Designing an antibody against a bacterial YwqK family antitoxin

The antibody Fv studied here covers a patch of strands and adjoining loops on a YwqK family antitoxin, part of a bacterial toxin-antitoxin system. This surface mixes aromatic and aliphatic side chains with charged ones, many of them arginines.

Target sequence: MGAEEFGGDGVHVERHRDGSVRARGPVLDGKPEGYWEWFRLDGTKLRSGHFTDGEPVGEWATYDRQGRLYKTTQR

Starting design: VH: QVQLVQSGAEVKKPGSSVKVSCKASGGSSDMYTTSWVRQAPGQGLEYLGEVNVDFDTLNYNKKFKGRVTITADKSTSTAYMELSSLRSEDTAVYYCARGIYNFLKLGKTSSYWGQGTMVTVSS VL: DVVMTQSPLSLPVTLGQPASISCRSSQSVVDSKGNNLLNWFQQRPGQSPRRLIYKASNRDSGVPDRFSGSGSGTDFTLKISRVEAEDVGVYYCMQWLHMPDTFGQGTKLEIK

Computed backbone of the complex, before any changes:
């Protein structure tokens, strides 16, 4: 039930309640930019994809817990 | 707009179980946390737990000592809360709620609540 | 569990006048980034709750600007600058830093 606020430019990190990384990626002009990654509570990668000017673009990948590509979505 | 629709009212006997459903429509079920809260008649709000199947988060209020089971089915956009070993003090309206994280609005969120499900436990 | 204590529990207010609700937590609700993980909810008669304020001071989308939240650490306030008839209901604070999430007892706002 919470929300995250991005600061200035640079790499932003969002965290789960236990402090582990939930998401990370670059921020430019207050918007997500470039390559972003999302992680499950146990640290395995859940999803990755790119933003340009705050918009999701290109191929987005979802991974299983063994790190294998499970699904792709075109943006 | 996301709309959360809960299953109908239930009358239960002590010692039995109840399973309340919460179906989302009008939005994505992706990366949402569904929380469960109850309200006994004339009383305040009490947190039961939450689930997010994408991040594998599952949290319970330990006050209920394992009587609460929270699950979700991503394919049907439906979350469930089951309360076992019912007691008369479990009589309450049970609510589901979802928080929406909008990546494009950076830190802006909205929350949605179901209409509530009255569960009455009587002998 | 973190205990959330609201005052007053009953708040009769004249239309157009301000209202102020206090919420205090038994432990700090500030996370490692300095965020106050304290939300405010409104429950109108016969309705489900709705979130008004998140992280102590941020209004949810669609919440009128007459509602404002302030405070930090353990001491928080919800203010309504000019009470309207539609503001009748019960207001709850909730902390979500420490599992389990815990609510205050509620403050019933009524029009005199």
């Amino acid at each position: 039930m919470g929300a995250e606020e991005f600061g200035g430019d640079g790499v932003h990190v969002e965290r789960h309640r236990d402090g582990s990384v939930r998401a990370r990626g670059p921020v430019l002009d207050g918007k997500p930019e470039g390559y972003w990654e999302w992680f499950r509570l146990d640290g395995t990668k859940l999803r990755s994809g790119h933003f340009t000017d705050g918009e999701p673009v290109g191929e987005w990948a979802t991974y299983d817990r063994q790190g294998r590509l499970y699904k792709t979505t075109q943006r | 707009q996301v709309q959360l629709v809960q299953s109908g009212a239930e009358v239960k006997k002590p010692g039995s179980s109840v399973k309340v459903s919460c179906k989302a429509s009008g939005g994505s079920s992706d990366m949402y946390t569904t929380s469960w809260v109850r309200q006994a008649p004339g009383q305040g709000l009490e947190y039961l737990g939450e689930v997010n199947v994408d991040f594998d988060t599952l949290n319970y209020n330990k006050k209920f000592k394992g009587r609460v089971t929270i699950t979700a089915d991503k394919s049907t956009s439906t979350a469930y809360m089951e309360l076992s070993s019912l007691r008369s003090e479990d009589t309450a309206v049970y609510y589901c709620a979802r928080g929406i994280y909008n990546f494009l609005k950076l830190g802006k969120t909205s929350s949605y609540w179901g209409q509530g499900t009255m569960v009455t436990v009587s002998s | 569990d973190v205990v959330m204590t609201q005052s007053p529990l009953s708040l009769p207010v004249t239309l157009g006048q301000p209202a102020s609700i206090s919420c205090r937590s038994s432990q700090s609700v500030v996370d490692s980034k300095g965020n106050n993980l304290l939300n405010w909810f409104q429950q109108r008669p016969g309705q489900s709750p709705r979130r008004l304020i998140y992280k102590a001071s941020n209004r949810d989308s669609g919440v009128p600007d007459r509602f404002s939240g302030s405070g930090s650490g353990t001491d928080f306030t919800l203010k309504i600058s000019r009470v309207e008839a539609e503001d009748v209901g019960v207001y709850y604070c909730m902390q979500w830093l420490h599992m389990p999430d815990t609510f205050g007892q509620g403050t019933k706002l009524e029009i005199k």

All structures are predicted, and every change in binding is computed from them rather than measured. Binder residues are marked VH (heavy chain) or VL (light chain) and numbered sequentially along each chain, not by an antibody scheme. Each mutant is built on and compared with the working design, the best so far.

1. Problem: VL Asp101 in CDR-L3 forms a salt bridge with target Arg17. What does tyrosine in its place do? Solution: The mutant comes out behind in the prediction and is set aside. No reliable pose emerges, but losing the charge that pairs with the arginine is a likely cause.

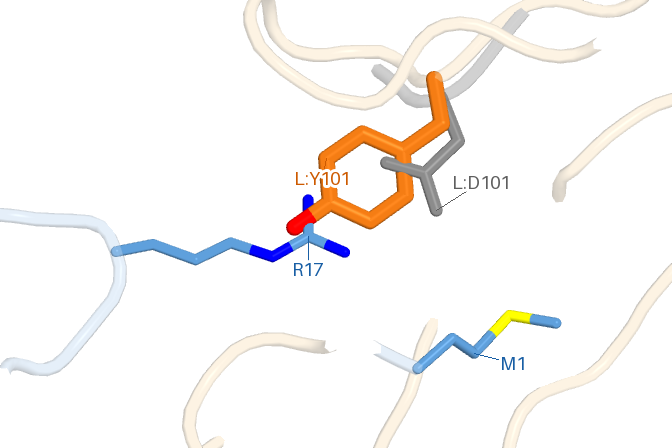
Tyrosine (orange) in place of VL Asp101 (gray), overlaid on the earlier pose, with target Met1 and Arg17 (blue). These views use one predicted model apiece and draw its polar contacts as dashes; a bond that most other predictions lack is treated as absent in the text.

2. Problem: VH Asp30 in CDR-H1 makes a salt bridge with target Arg47. How does serine in its place fare? Solution: It is expected to reduce affinity, so aspartate stays. The pose is uncertain; serine is polar but neutral, and presumably cannot replace the ion pair.

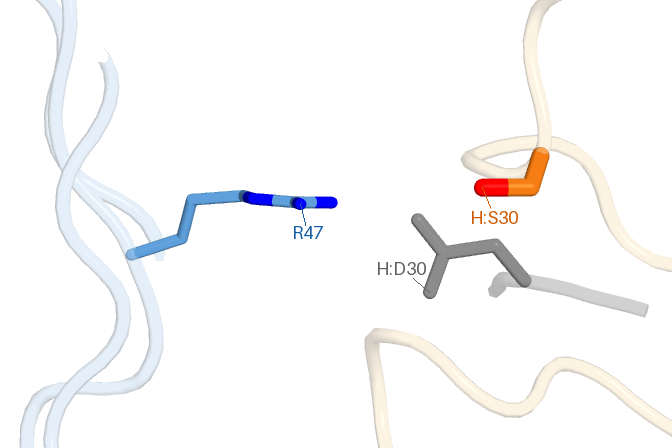
Serine in place of VH Asp30, with target Arg47.

3. Problem: What about phenylalanine in place of VH Asp30, the partner of target Arg47? Solution: This also comes out behind in the prediction and is dropped, again without a dependable pose. Since a small polar residue and a large aromatic one both lose, charge seems to matter more than size.

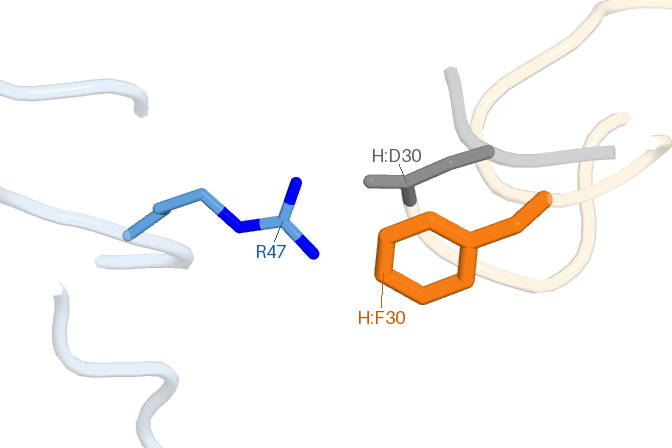
Phenylalanine in place of VH Asp30, overlaid on the earlier pose, with target Arg47.

4. Problem: VL Trp96 in CDR-L3 only grazes target Arg17. What follows from aspartate in its place? Solution: The mutation is expected to enhance affinity and joins the working design. VL Asp96 makes a backbone hydrogen bond to target Arg17, and its charge probably suits that arginine. Elsewhere, VH Tyr101, Phe103 and Leu104 gain packing against target Trp38, Trp60 and Pro56, respectively.

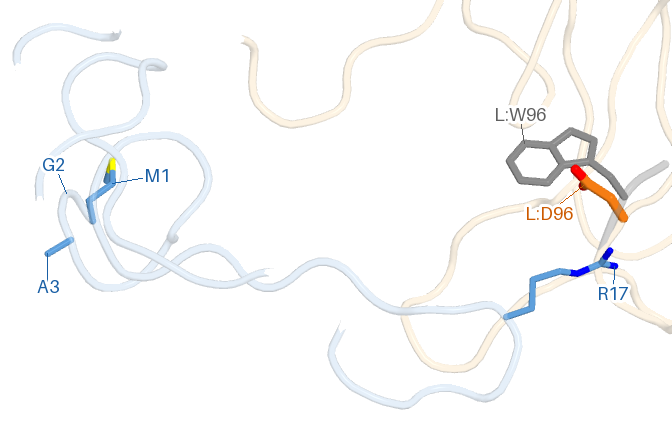
Aspartate in place of VL Trp96, with target Met1, Gly2, Ala3 and Arg17.

5. Problem: VH Asp56 in CDR-H2 forms salt bridges with target Arg40 and Arg65. How does glutamine in its place compare? Solution: It comes out far behind in the prediction and is discarded. The binder cannot be placed with confidence. Glutamine can hydrogen-bond, but these arginines apparently favor a negative charge.

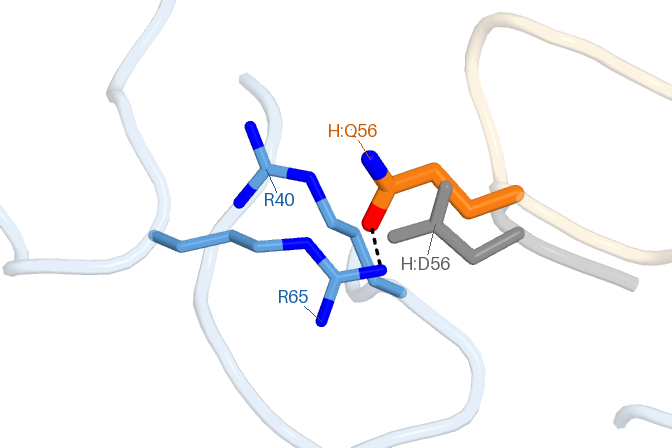
Glutamine in place of VH Asp56, with target Arg40 and Arg65.

6. Problem: VH Phe103 in CDR-H3 rests against target Trp38 and Trp60. What happens with proline in its place? Solution: Proline is expected to reduce affinity and is not kept. The binder adopts another pose, with proline against target Pro32, Trp36, Trp38 and Phe51. Its small ring and constrained backbone may substitute poorly for aromatic packing.

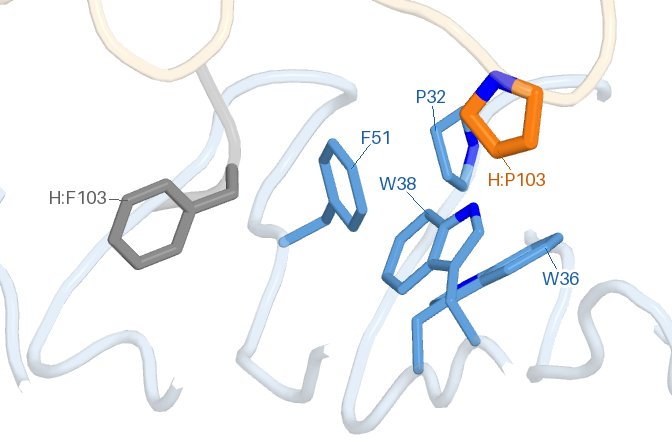
Proline in place of VH Phe103, the old binder overlaid on the new pose, with target Pro32, Trp36, Trp38 and Phe51.

7. Problem: VH Glu50 in CDR-H2 forms a salt bridge with target Arg17. What does leucine in its place bring? Solution: The mutant comes out far behind in the prediction, and glutamate stays. No trustworthy pose results; leucine probably leaves the arginine facing a hydrocarbon where it had a countercharge.

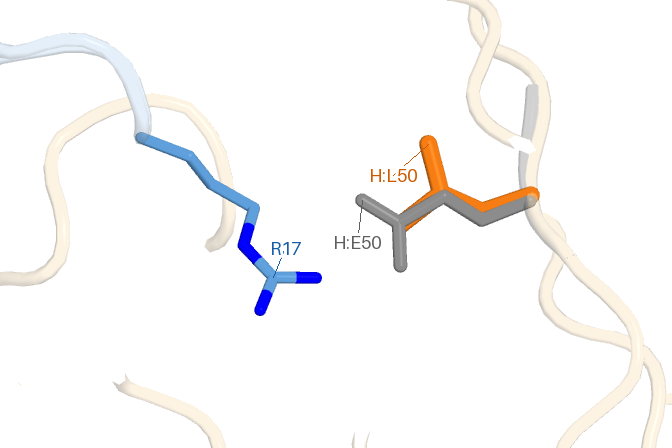
Leucine in place of VH Glu50, overlaid on the earlier pose, with target Arg17.

8. Problem: VH Tyr101 in CDR-H3 lies against target Glu14, Arg22 and Trp38, hydrogen-bonding to the glutamate and tryptophan. How does methionine in its place do? Solution: It is expected to reduce affinity and is dropped. The pose is unresolved, but methionine lacks the ring and hydroxyl that likely support those contacts.

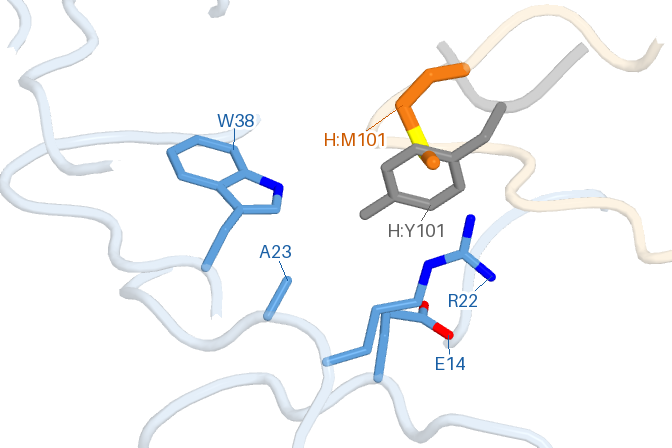
Methionine in place of VH Tyr101, with target Glu14, Arg22, Ala23 and Trp38.

9. Problem: VH Lys108 in CDR-H3 has no consistent contact with the target. What is the effect of phenylalanine in its place? Solution: The mutant comes out far ahead in the prediction and becomes the working design. The ring only brushes target Arg22, while VH Leu106 gains contact with target Trp38. These contacts hardly explain so large a gain; removing a positive charge near an arginine-rich surface, or reshaping the loop, may contribute.

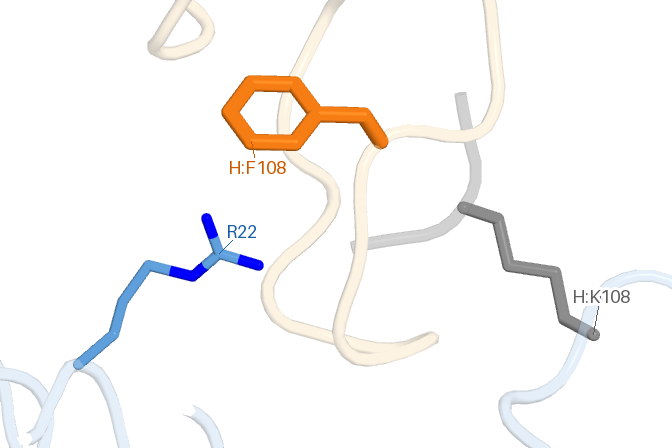
Phenylalanine in place of VH Lys108, the old binder overlaid on the new pose, with target Arg22.

10. Problem: VH Phe103 now sits against target Trp38 and Arg47. What does proline in its place do in this setting? Solution: It is expected to reduce affinity greatly, so phenylalanine stays. The pose again changes, bringing proline to target Pro32, Trp36, Trp38 and Phe51. Touching more residues need not mean fitting better, and the aromatic ring may help hold the favored orientation.

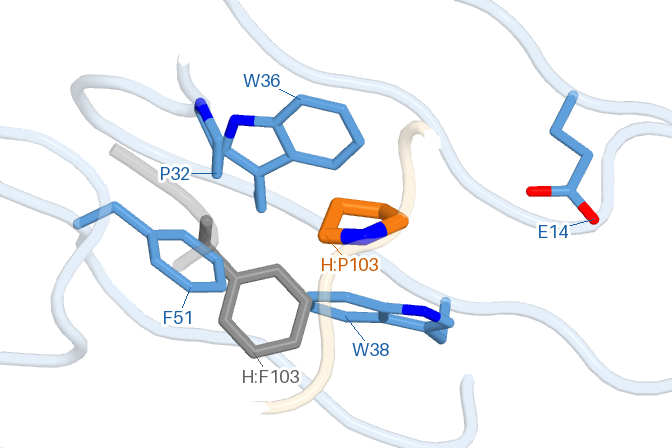
Proline in place of VH Phe103, the old binder overlaid on the new pose, with target Glu14, Pro32, Trp36, Trp38 and Phe51.

11. Problem: VH Asp56 now pairs with target Arg65 but also lies near the like charge of target Asp42. How does leucine in its place fare? Solution: It comes out far behind in the prediction and is discarded. Leucine touches target Arg40 and Arg65, but VH Val53, Thr57 and Tyr101 lose contacts with target Arg65, Leu41 and Arg22, respectively. Together with the glutamine result, this suggests the salt bridge outweighs any repulsion.

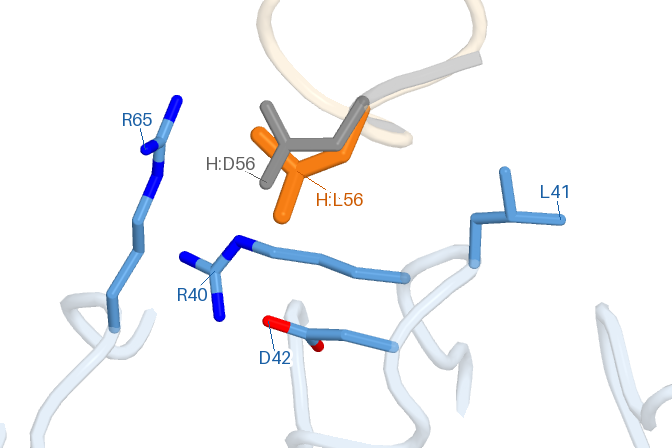
Leucine in place of VH Asp56, with target Arg40, Leu41, Asp42 and Arg65.

12. Problem: VH Leu104 in CDR-H3 leans on target Pro56. What comes of serine in its place? Solution: Serine is expected to enhance affinity and is carried forward. It makes only light contact with target Pro32, Phe51 and Pro56, while VL Lys33 gains a salt bridge to target Glu14. A smaller, polar residue may let the loop settle more comfortably.

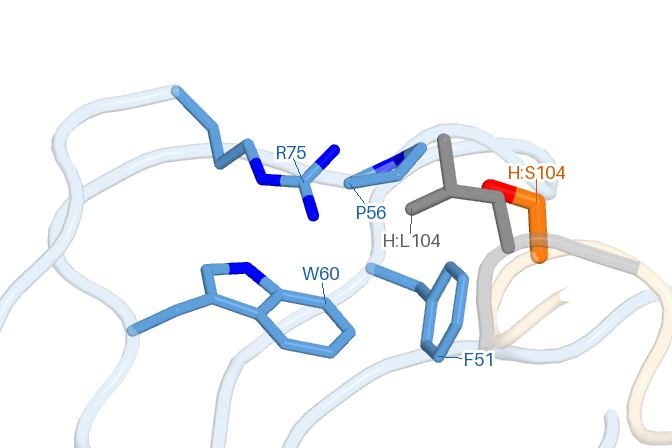
Serine in place of VH Leu104, with target Phe51, Pro56, Trp60 and Arg75.

13. Problem: VL Lys33 in CDR-L1 has that salt bridge to target Glu14 and a hydrogen bond to the backbone of target Val13. What does asparagine in its place change? Solution: The mutant comes out ahead in the prediction and is the new working design. The hydrogen bond survives and the salt bridge goes, so contacts alone do not explain the gain. A shorter, neutral side chain may cost less to immobilize and strip of water.

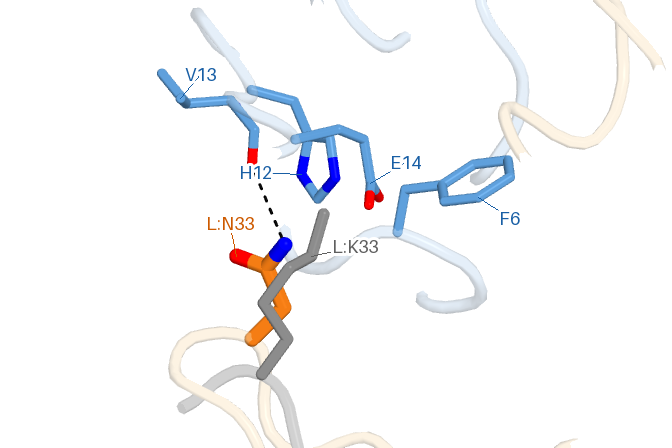
Asparagine in place of VL Lys33, with target Phe6, His12, Val13 and Glu14.

14. Problem: VH Phe55 in CDR-H2 nestles among target His16, Arg22, Trp38 and Leu46, and its backbone hydrogen-bonds to that of target Leu41. How does serine in its place compare? Solution: It is expected to reduce affinity and is dropped. The backbone bond remains, but the ring's packing is gone, the likely cause. VH Met31 also loses target Leu46 and Arg47, VH Thr57 loses target Leu41, and VH Asp56 approaches the like-charged target Asp42.

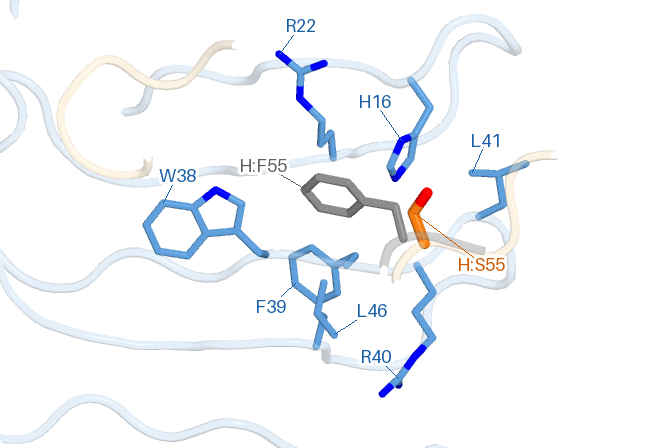
Serine in place of VH Phe55, with target residues including His16, Arg22, Trp38, Leu41 and Leu46.

15. Problem: VH Asp54 in CDR-H2 skims target Arg40, Leu46 and Arg65. What happens with tryptophan in its place? Solution: The mutant comes out behind in the prediction, and aspartate stays. Tryptophan only grazes target Arg40 and Leu46. VH Asp30 and Met31 lose their contacts with target Arg47, and VH Ser104 loses a hydrogen bond to the backbone of target Gly54. Added bulk or lost charge may unsettle the wider interface.

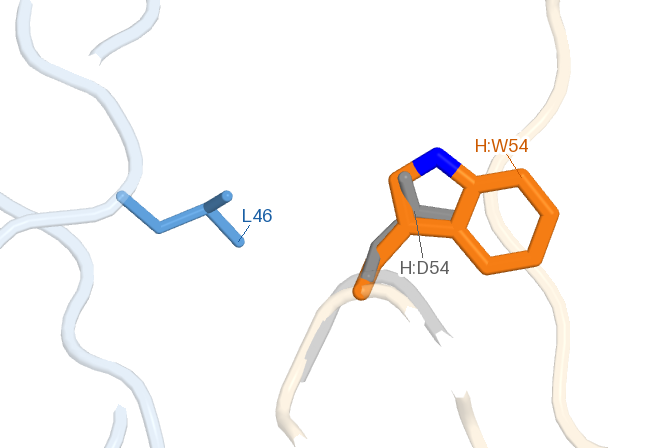
Tryptophan in place of VH Asp54, with target Leu46.

16. Problem: VH Tyr101 now lies against target Trp38 and hydrogen-bonds to it. What does glycine in its place do? Solution: It is expected to reduce affinity greatly and is not kept. Glycine makes no lasting contact, and the pose shifts. VH Asp30 and Asp54 gain salt bridges to target Arg75 and Arg47, and VH Met31 meets target Trp38. However, VH Val53 and Phe55 lose their backbone hydrogen bonds, and VH Phe103 leaves target Trp38. The tyrosine probably helps hold the binder in register.

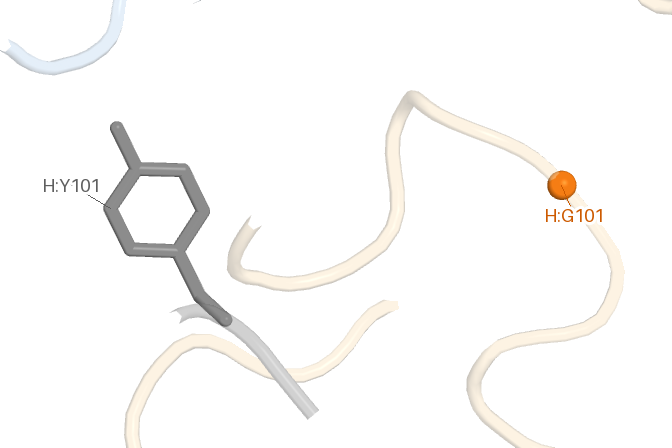
Glycine in place of VH Tyr101, the old binder overlaid on the new pose, with no target residue near enough to draw.

The best design in the series is mutant 13, which carries VL Asp96, VH Phe108, VH Ser104 and VL Asn33. It comes out far ahead of the start in the prediction, with a confidently modelled interface.

Final design: VH: QVQLVQSGAEVKKPGSSVKVSCKASGGSSDMYTTSWVRQAPGQGLEYLGEVNVDFDTLNYNKKFKGRVTITADKSTSTAYMELSSLRSEDTAVYYCARGIYNFSKLGFTSSYWGQGTMVTVSS VL: DVVMTQSPLSLPVTLGQPASISCRSSQSVVDSNGNNLLNWFQQRPGQSPRRLIYKASNRDSGVPDRFSGSGSGTDFTLKISRVEAEDVGVYYCMQDLHMPDTFGQGTKLEIK

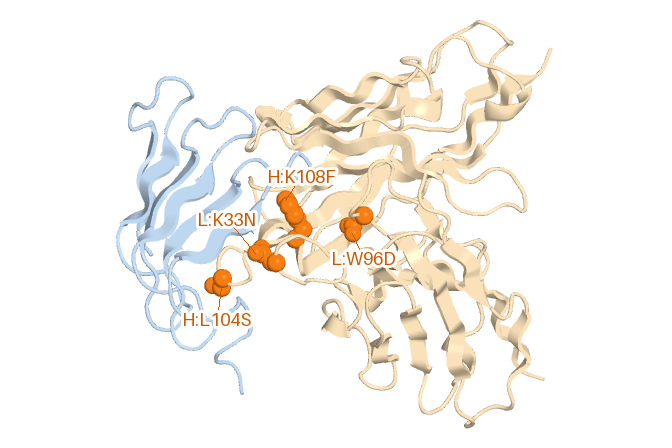
The whole final complex, with the target pale blue, the binder pale orange and side chains that differ from the start as orange spheres.

The predictions favor a binder that meets this target's arginines with acidic side chains: VH Glu50 and VL Asp101 at target Arg17, supported by VL Asp96; VH Asp30 at target Arg47; and VH Asp56 at target Arg65. They also favor aromatic rings around target Trp38, supplied by VH Phe55, Tyr101 and Phe103. In the final model, VH Leu106 adds aliphatic packing against target Phe6, Glu14, Pro32 and Trp36.

Short, neutral polar residues are preferred at VH 104 and VL 33, where they hydrogen-bond to the backbone of target Gly54 and Val13, respectively, and phenylalanine is preferred over lysine at VH 108. The predictions argue against neutralizing the paired acids, trading the central rings for nonaromatic residues, or placing a bulky tryptophan at VH 54.